# Fitting a helical minibinder to UreF

The binder covers a largely helical surface of the bacterial urease accessory protein UreF, where aromatic and small side chains form a nonpolar patch bordered by polar and charged groups. It has 66 residues and lays two helices against this surface. All structures and binding effects described here are computed, and none has been measured.

Target sequence: MNDSLFPIGGYSHSYGLETYIQKGIIHDAATAERYLKNKLRYTFLYTDLLAVRIAYDAAASKDLKKLDELEDILEASKVPKEIREASQKLGSRFVKTLMGMKSDWDTEIFHQYLEQRRGKSICHPCAYGVFCACENIEKAEALATFLYAQASAAVTNCVKTIPLSQSAGQKLLFSLYPIFEEILKLVESSGEELLCVSSPGFDLRSIQHEQLYSRLYMS

Starting binder: DDDDDEEEKKKKSMKEFKFQLAMDVIKPLVKMIAKKGGGGDDEEVAKKIEKLFILLLILLFVILFD

Structure prediction before any mutation:
């Protein structure tokens, strides 16, 4: 249910891919590309991806209080309840998947983080960031891997819902690559005060893009 | 039934597409590791690639596959 409406663990605050498709605003690879570039650059970067970096750094410094505060901020900032719960389900699923595997990555900080969140929620970006720090995966590699995986998921959703051909989907994924270097540089240099601040900015850019899409659609 | 066969074929094709996209994103990630790994050859680079591959599979399992 939630996957069909909001296929990325992150999500748009005001509109979603499904809404734009129903309105005819997103209807082909070109409109999908513009939507995905803006969502990744202006929303995903300052929500899920920045959360990964903050969680990674907190876990690396064994700052359990920081991890708890980060989770509370993310829970409060994800406005639609269904979208918030979808991110939490992905977090729980990620942790369950890890626990079903070998335990050589199983460190004291990871268990303390899980125990601290007992009876509360765990969102996917935080759990992923903590795990990568515990596994000594380099931060840049952890951030890039998360970004590429989310982009792949977003493209897969576009192929299914617009729809697009699979070959158009592959081209779409490759067309996103040029902005990834910029996104990764920005996430490394962004302060924590930028966390989730872009939600109002994405709403403004969604309005601007809706006007642009309306001109393109009418043309 | 023909409808059952077509639906199963579409599900298989979508699974194959998801794995194709996963392979497409692995290349630049492996290139990033290989560029940095000139000083710590063979075993260290192989371990990093294995960890990254496992990490990507976990992410894709969580996000894309039920």

Each trial mutates the incumbent, the best binder so far, and is judged against it. Mutations always refer to the binder.

## Trial 1

Does binding survive F17Y, V25W, V62L and D66Y intact? Binder Phe17 touches target Val159, Val25 meets target Tyr148, and Val62 and Asp66 contact target Arg93.

No, predicted binding weakens. Trp25 reaches target Val159 and Gly169, formerly Phe17's partners, while Tyr17 shifts to target Lys160. The bulky indole may displace the first helix.

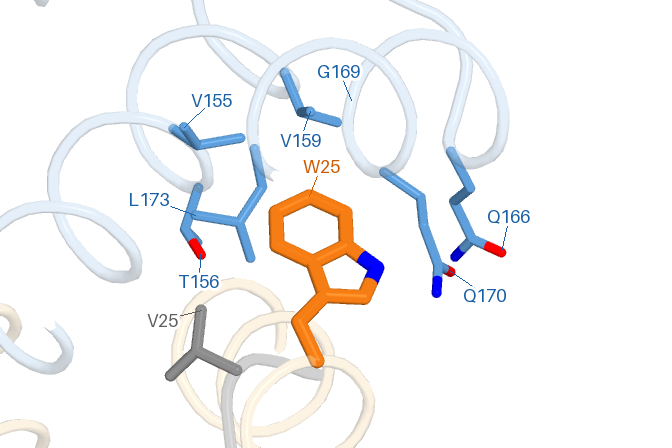
V25W, with the old binder laid onto the new pose, shows the old side chain in gray, the new in orange, and target residues including Val155, Val159 and Leu173 in blue. These views use one predicted model apiece and draw its polar contacts as dashes; the discussion ignores those that don't recur across predictions.

## Trial 2

Is binding preserved with K48G, L52Q, L55F and I58V? On the second helix, Lys48 pairs with target Glu138, Leu52 grazes target Thr145, and Leu55 and Ile58 meet target Tyr128 and Phe94, respectively.

No, predicted binding falls sharply, and no reliable pose emerges. Glycine may loosen the helix, or phenylalanine may crowd the interface.

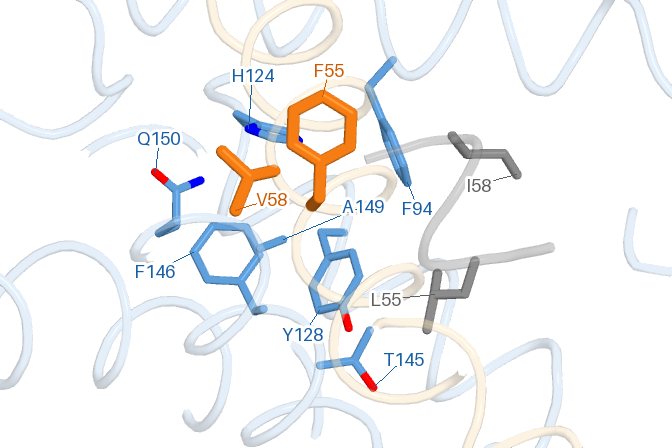
L55F and I58V are overlaid on the earlier pose beside target Phe94, Tyr128 and Thr145.

## Trial 3

Do L52D, V62L, L64W and F65Y bring about stronger binding? Leu52 skims target Thr145, Val62 touches target Phe94, Leu64 meets target Ala153, and Phe65's backbone hydrogen-bonds to target Arg93.

No, modelled binding is far weaker. The binder cannot be placed with confidence, so a buried charge or excess bulk is only a possible cause.

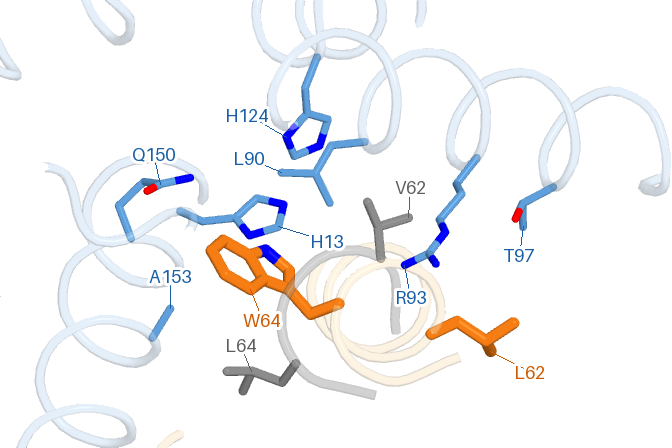
L64W and V62L appear with target Arg93, His124 and Ala153.

## Trial 4

Can I make M14D, L59W, V62L and I63N without losing binding? Met14 touches target Lys160, Leu59 nestles against target Tyr128 and Phe146, Val62 meets target Phe94, and Ile63 meets target His124.

No, expected binding drops steeply, leaving no dependable pose. Tryptophan may overfill Leu59's site, and asparagine is a poor substitute for nonpolar packing.

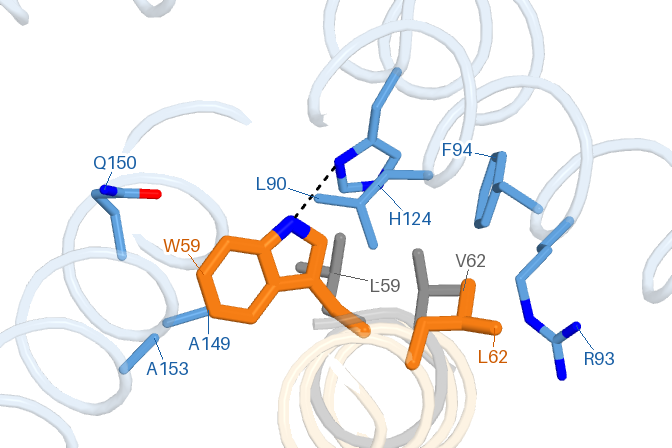
L59W and V62L appear with target Phe94, His124 and Ala149.

## Trial 5

Are L29F and K51R likely to gain or lose affinity? First-helix Leu29 rests on target Ala144, Thr145 and Tyr148, while second-helix Lys51 forms a salt bridge with target Glu135.

They are predicted to lose affinity. Arg51 keeps the bridge, but Phe29 lacks the contact with target Ala144, and binder Ser13 loses a hydrogen bond to target Gln166. Among these neighbours, the ring may nudge the helix out of place.

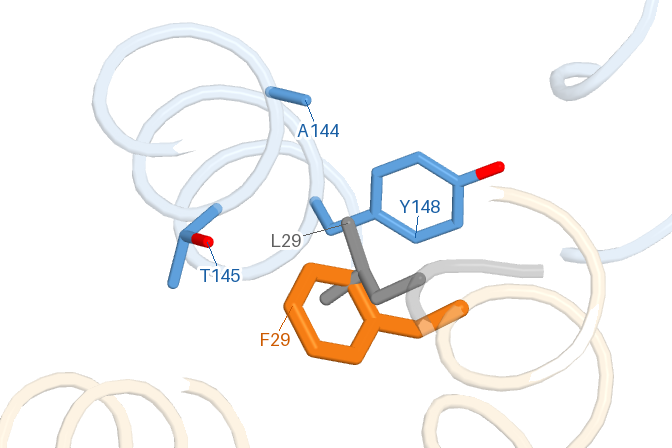
L29F appears with target Ala144, Thr145 and Tyr148.

## Trial 6

Could M32E, K36L, F61A and I63M boost binding? Met32 touches target Glu141 and Ala144, Lys36 pairs with target Glu138, Phe61 meets target Thr97, and Ile63 contacts target His124 and Ala153.

No, predicted binding stays about level, and the incumbent stands. Glu32 moves to target Tyr148, Leu36 trades the salt bridge for packing, and Ala61 makes no lasting contact. Met63 adds target Phe146 and Ala149, so gains may offset losses.

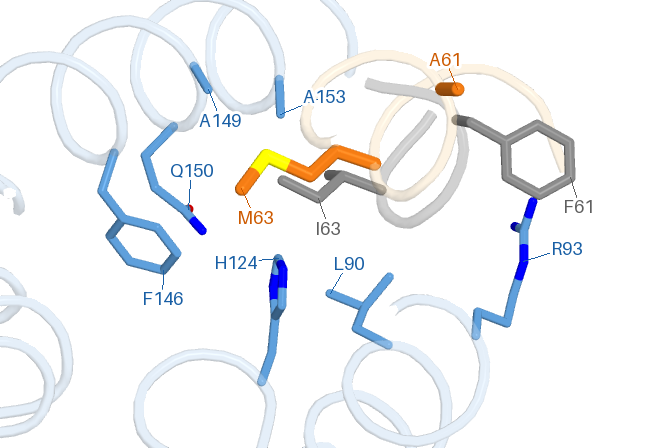
I63M and F61A appear with target His124, Phe146 and Ala149.

## Trial 7

Does binding survive L21Y, L56A, L59M and D66L intact? Leu21 lies against target Val155 and Leu173, Leu56 and Leu59 share target Thr145 and Ala149, and Asp66 pairs with target Arg93.

No, computed binding weakens greatly, without a credible pose. Reshaping three interface leucines together plausibly spoils the fit of both helices.

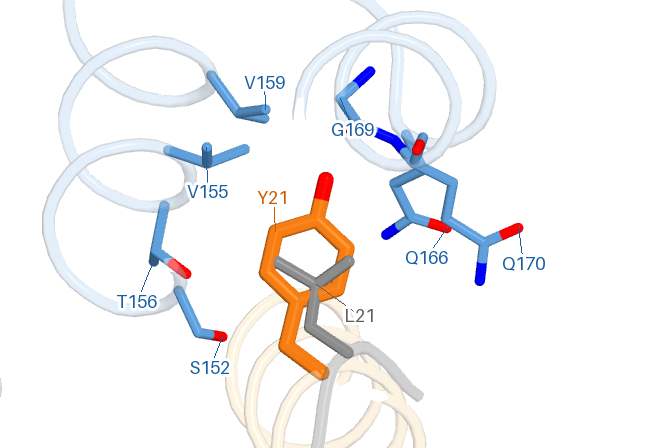
L21Y appears with target Ser152, Val155 and Gln170.

## Trial 8

Is binding preserved with D24K, K36Y, L60Y and D66N? Asp24 hydrogen-bonds to target Gln170, Leu60 brushes target Ala149, and Lys36 and Asp66 pair with target Glu138 and Arg93, respectively.

No, predicted binding is much reduced, and the placement is uncertain. Lost charge pairs or crowding by Tyr60 could contribute.

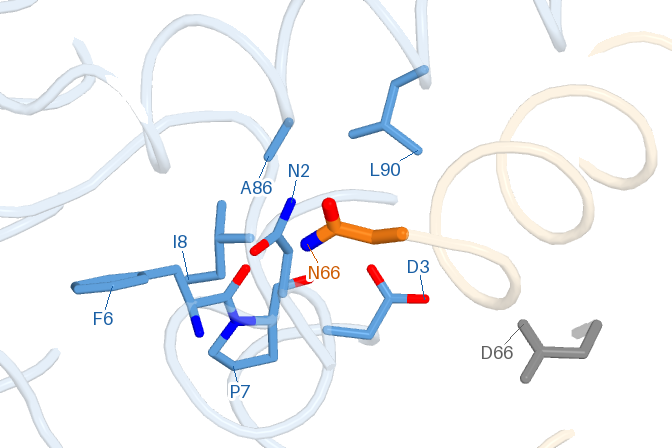
D66N is overlaid on the earlier pose near target Phe6, Ile8 and Leu90.

## Trial 9

Do S13E, V25T, P28A and L29V bring about stronger binding? Along the first helix, Ser13 hydrogen-bonds to target Gln166, while Val25, Pro28 and Leu29 surround target Tyr148.

Yes, predicted binding is far stronger, and this variant becomes the incumbent. Thr25, Ala28 and Val29 all touch target Tyr148, and Glu13 keeps the backbone hydrogen bond. On the second helix, Leu55 gains target Ile137 and Ile63 gains target Ala149. Proline cannot donate a helical hydrogen bond, so replacing it may let the binder settle better, though no mutation is tested alone.

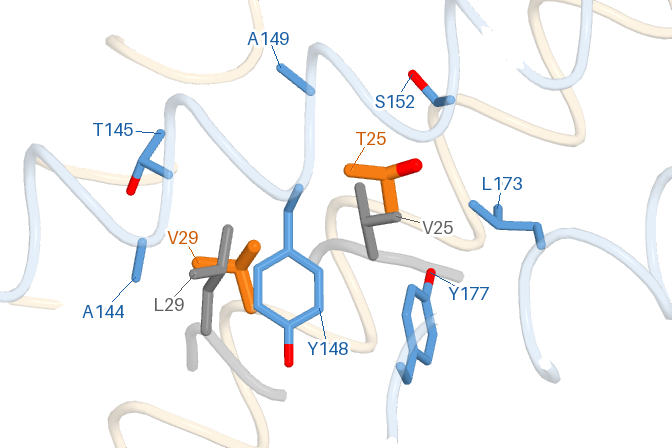
V25T and L29V appear with target Tyr148, Ser152 and Leu173.

## Trial 10

Can I add V29F and K51R without losing binding? Val29 touches target Tyr148, and Lys51 contacts target Glu135 and Ile137.

Yes, binding is expected to improve, and both mutations carry forward. Phe29 spans target Ala144, Thr145 and Tyr148, while Arg51 keeps a hydrogen bond to target Glu135's backbone. The same two residues fare worse in trial 5. Here the ring replaces a smaller side chain, and neighbouring Thr25 and Ala28 may accommodate it better.

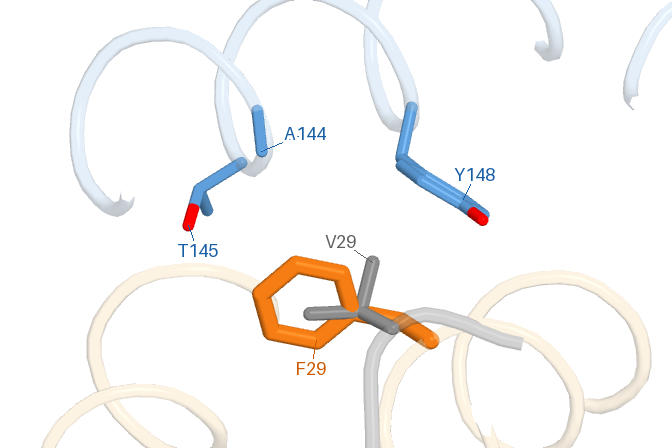
V29F appears with target Ala144, Thr145 and Tyr148.

## Trial 11

Are L59K, L60F, V62A and D66T likely to gain or lose affinity? Leu59 sits against target Tyr128 and Phe146, Leu60 touches target Ala149, Val62 meets target Phe94, and Asp66 now only grazes target Arg93.

A large loss is predicted, with no trustworthy pose. Burying lysine in a nonpolar site is probably costly, and alanine offers less packing surface.

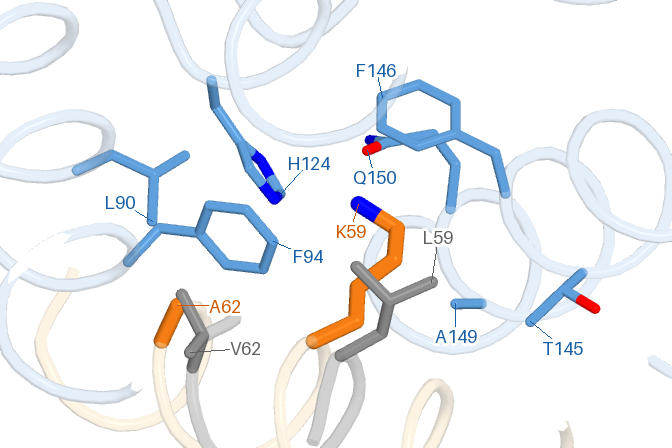
L59K and V62A appear with target Phe94, Phe146 and Ala149.

## Trial 12

Could L52I and L56M boost binding? On the second helix, Leu52 touches target Glu141, and Leu56 covers target Thr145 and Ala149.

No, they reduce predicted binding. Both replacements keep their partners, while binder Leu55 loses target Ile137 and Lys48 regains its bridge to target Glu138. These contacts do not clearly explain the decline.

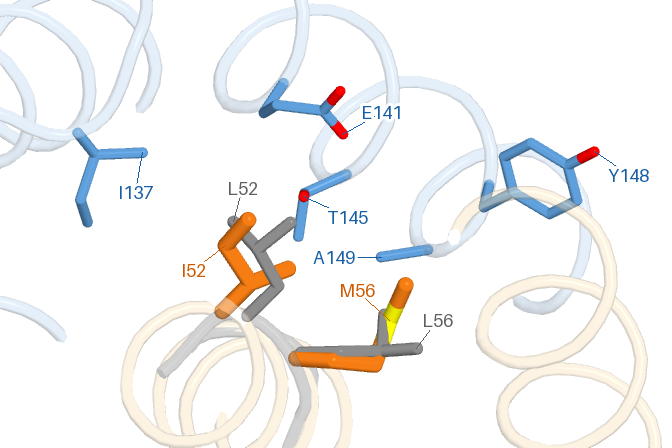
L56M and L52I appear with target Glu141, Thr145 and Ala149.

## Trial 13

Does binding survive K18E, F29H, L55M and L60W intact? Lys18 touches target Thr156, Phe29 meets target Tyr148, Leu55 fits against target Tyr128 and Phe131, and Leu60 contacts target Ala149.

No, modelled binding weakens severely, and no convincing complex forms. A more polar ring at 29 and added bulk at 60 may disrupt packing.

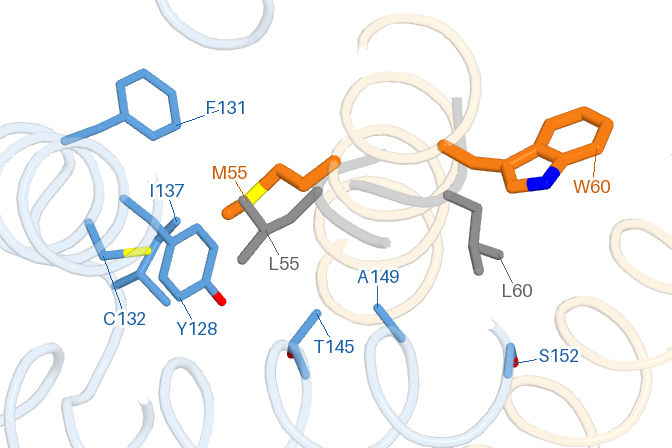
L55M and L60W are overlaid on the earlier pose beside target Tyr128, Phe131 and Ala149.

## Trial 14

Is binding preserved with F17I, D24E, F29V and I58A? Phe17 covers target Val159, Gln166 and Gly169, Asp24 hydrogen-bonds to target Gln170, Phe29 reaches target Ala144, and Ile58 touches target Phe94 and Met101.

No, predicted binding is reduced. Glu24 lacks the hydrogen bond, and Ile17, Val29 and Ala58 lose target Gly169, Ala144 and Met101, respectively. Despite some new contacts, the smaller side chains probably fill the surface less well.

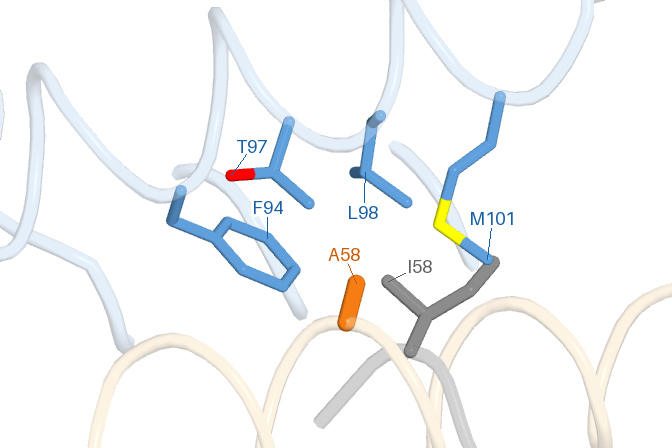
I58A appears with target Phe94, Leu98 and Met101.

## Trial 15

Do F17D, L56A, L59V and L64V bring about stronger binding? Phe17 rests on target Val159, Leu56 and Leu59 share target Thr145 and Ala149, and Leu64 meets target Ser152 and Ala153.

No, computed binding is far weaker, and the pose is unresolved. Shortening three leucines and replacing a ring with a charge likely removes too much nonpolar surface.

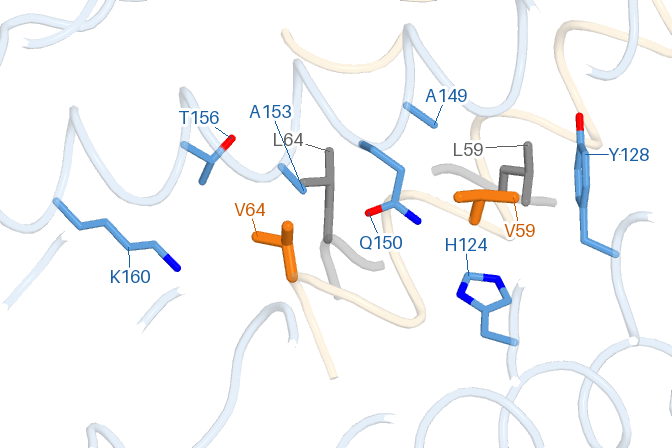
L59V and L64V appear with target Tyr128, Ala149 and Ala153.

## Trial 16

Can I make D24N, M32Y, G37N and E43K without losing binding? Asp24 contacts target Gln170 and Phe174, Met32 touches target Tyr148, and Gly37 and Glu43 have no consistent target partner.

Yes, predicted binding improves, and all four carry forward. Asn24 retains the hydrogen bond to target Gln170, and Tyr32 covers target Ala144 and Tyr148. Asn37 skims target Glu141, Lys43 remains out of steady contact, and binder Lys48 pairs again with target Glu138. Broader ring packing and a less negative binder near these glutamates may both help.

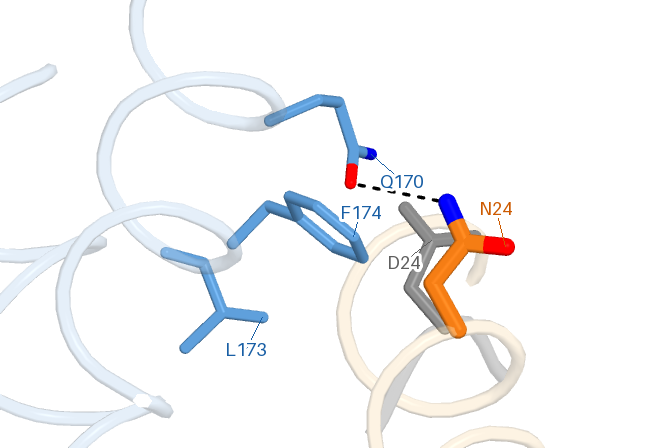
D24N appears with target Gln170, Leu173 and Phe174.

## What UreF wants from a binder

The best design combines the mutations of trials 9, 10 and 16. Its interface is confidently modelled, and it is predicted to bind far better than the start.

Final binder: DDDDDEEEKKKKEMKEFKFQLAMNTIKAFVKYIAKKNGGGDDKEVAKKIERLFILLLILLFVILFD

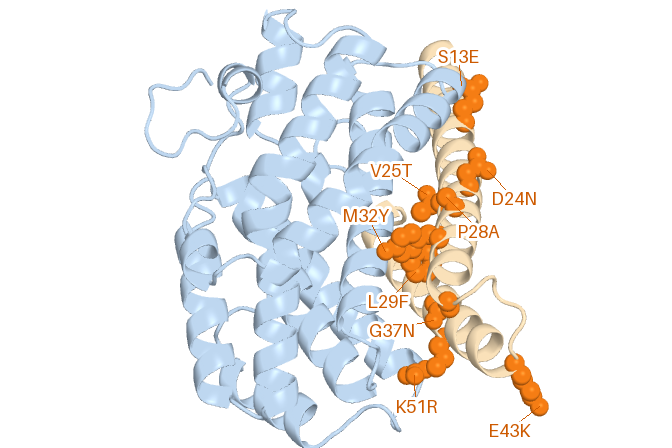
The final complex shows the target in pale blue and the binder in pale orange, with side chains that differ from the start as orange spheres.

On the second helix, the predictions favor an aliphatic face. Binder Leu55, Leu56 and Leu59 fill the patch around target Tyr128, Thr145 and Ala149. Ile58 and Val62 cover target Phe94, while Ile63 and Leu64 meet target Ala153. At the edge, positive Lys48 complements target Glu138 and Glu141.

On the first helix, they favor nonpolar Phe17 and Leu21 near target Val159 and Val155, and a short hydrogen-bonding side chain at 24 for target Gln170. Around target Tyr148, the preferred combination is small residues at 25 and 28 with aromatic rings at 29 and 32.

The predictions discourage proline at binder position 28, bulk at 25 or 60, charge within the nonpolar face, and reshaping the central leucines. Because every mutation comes with others, these preferences are inferred from combinations, and a side chain's value can depend on its neighbours.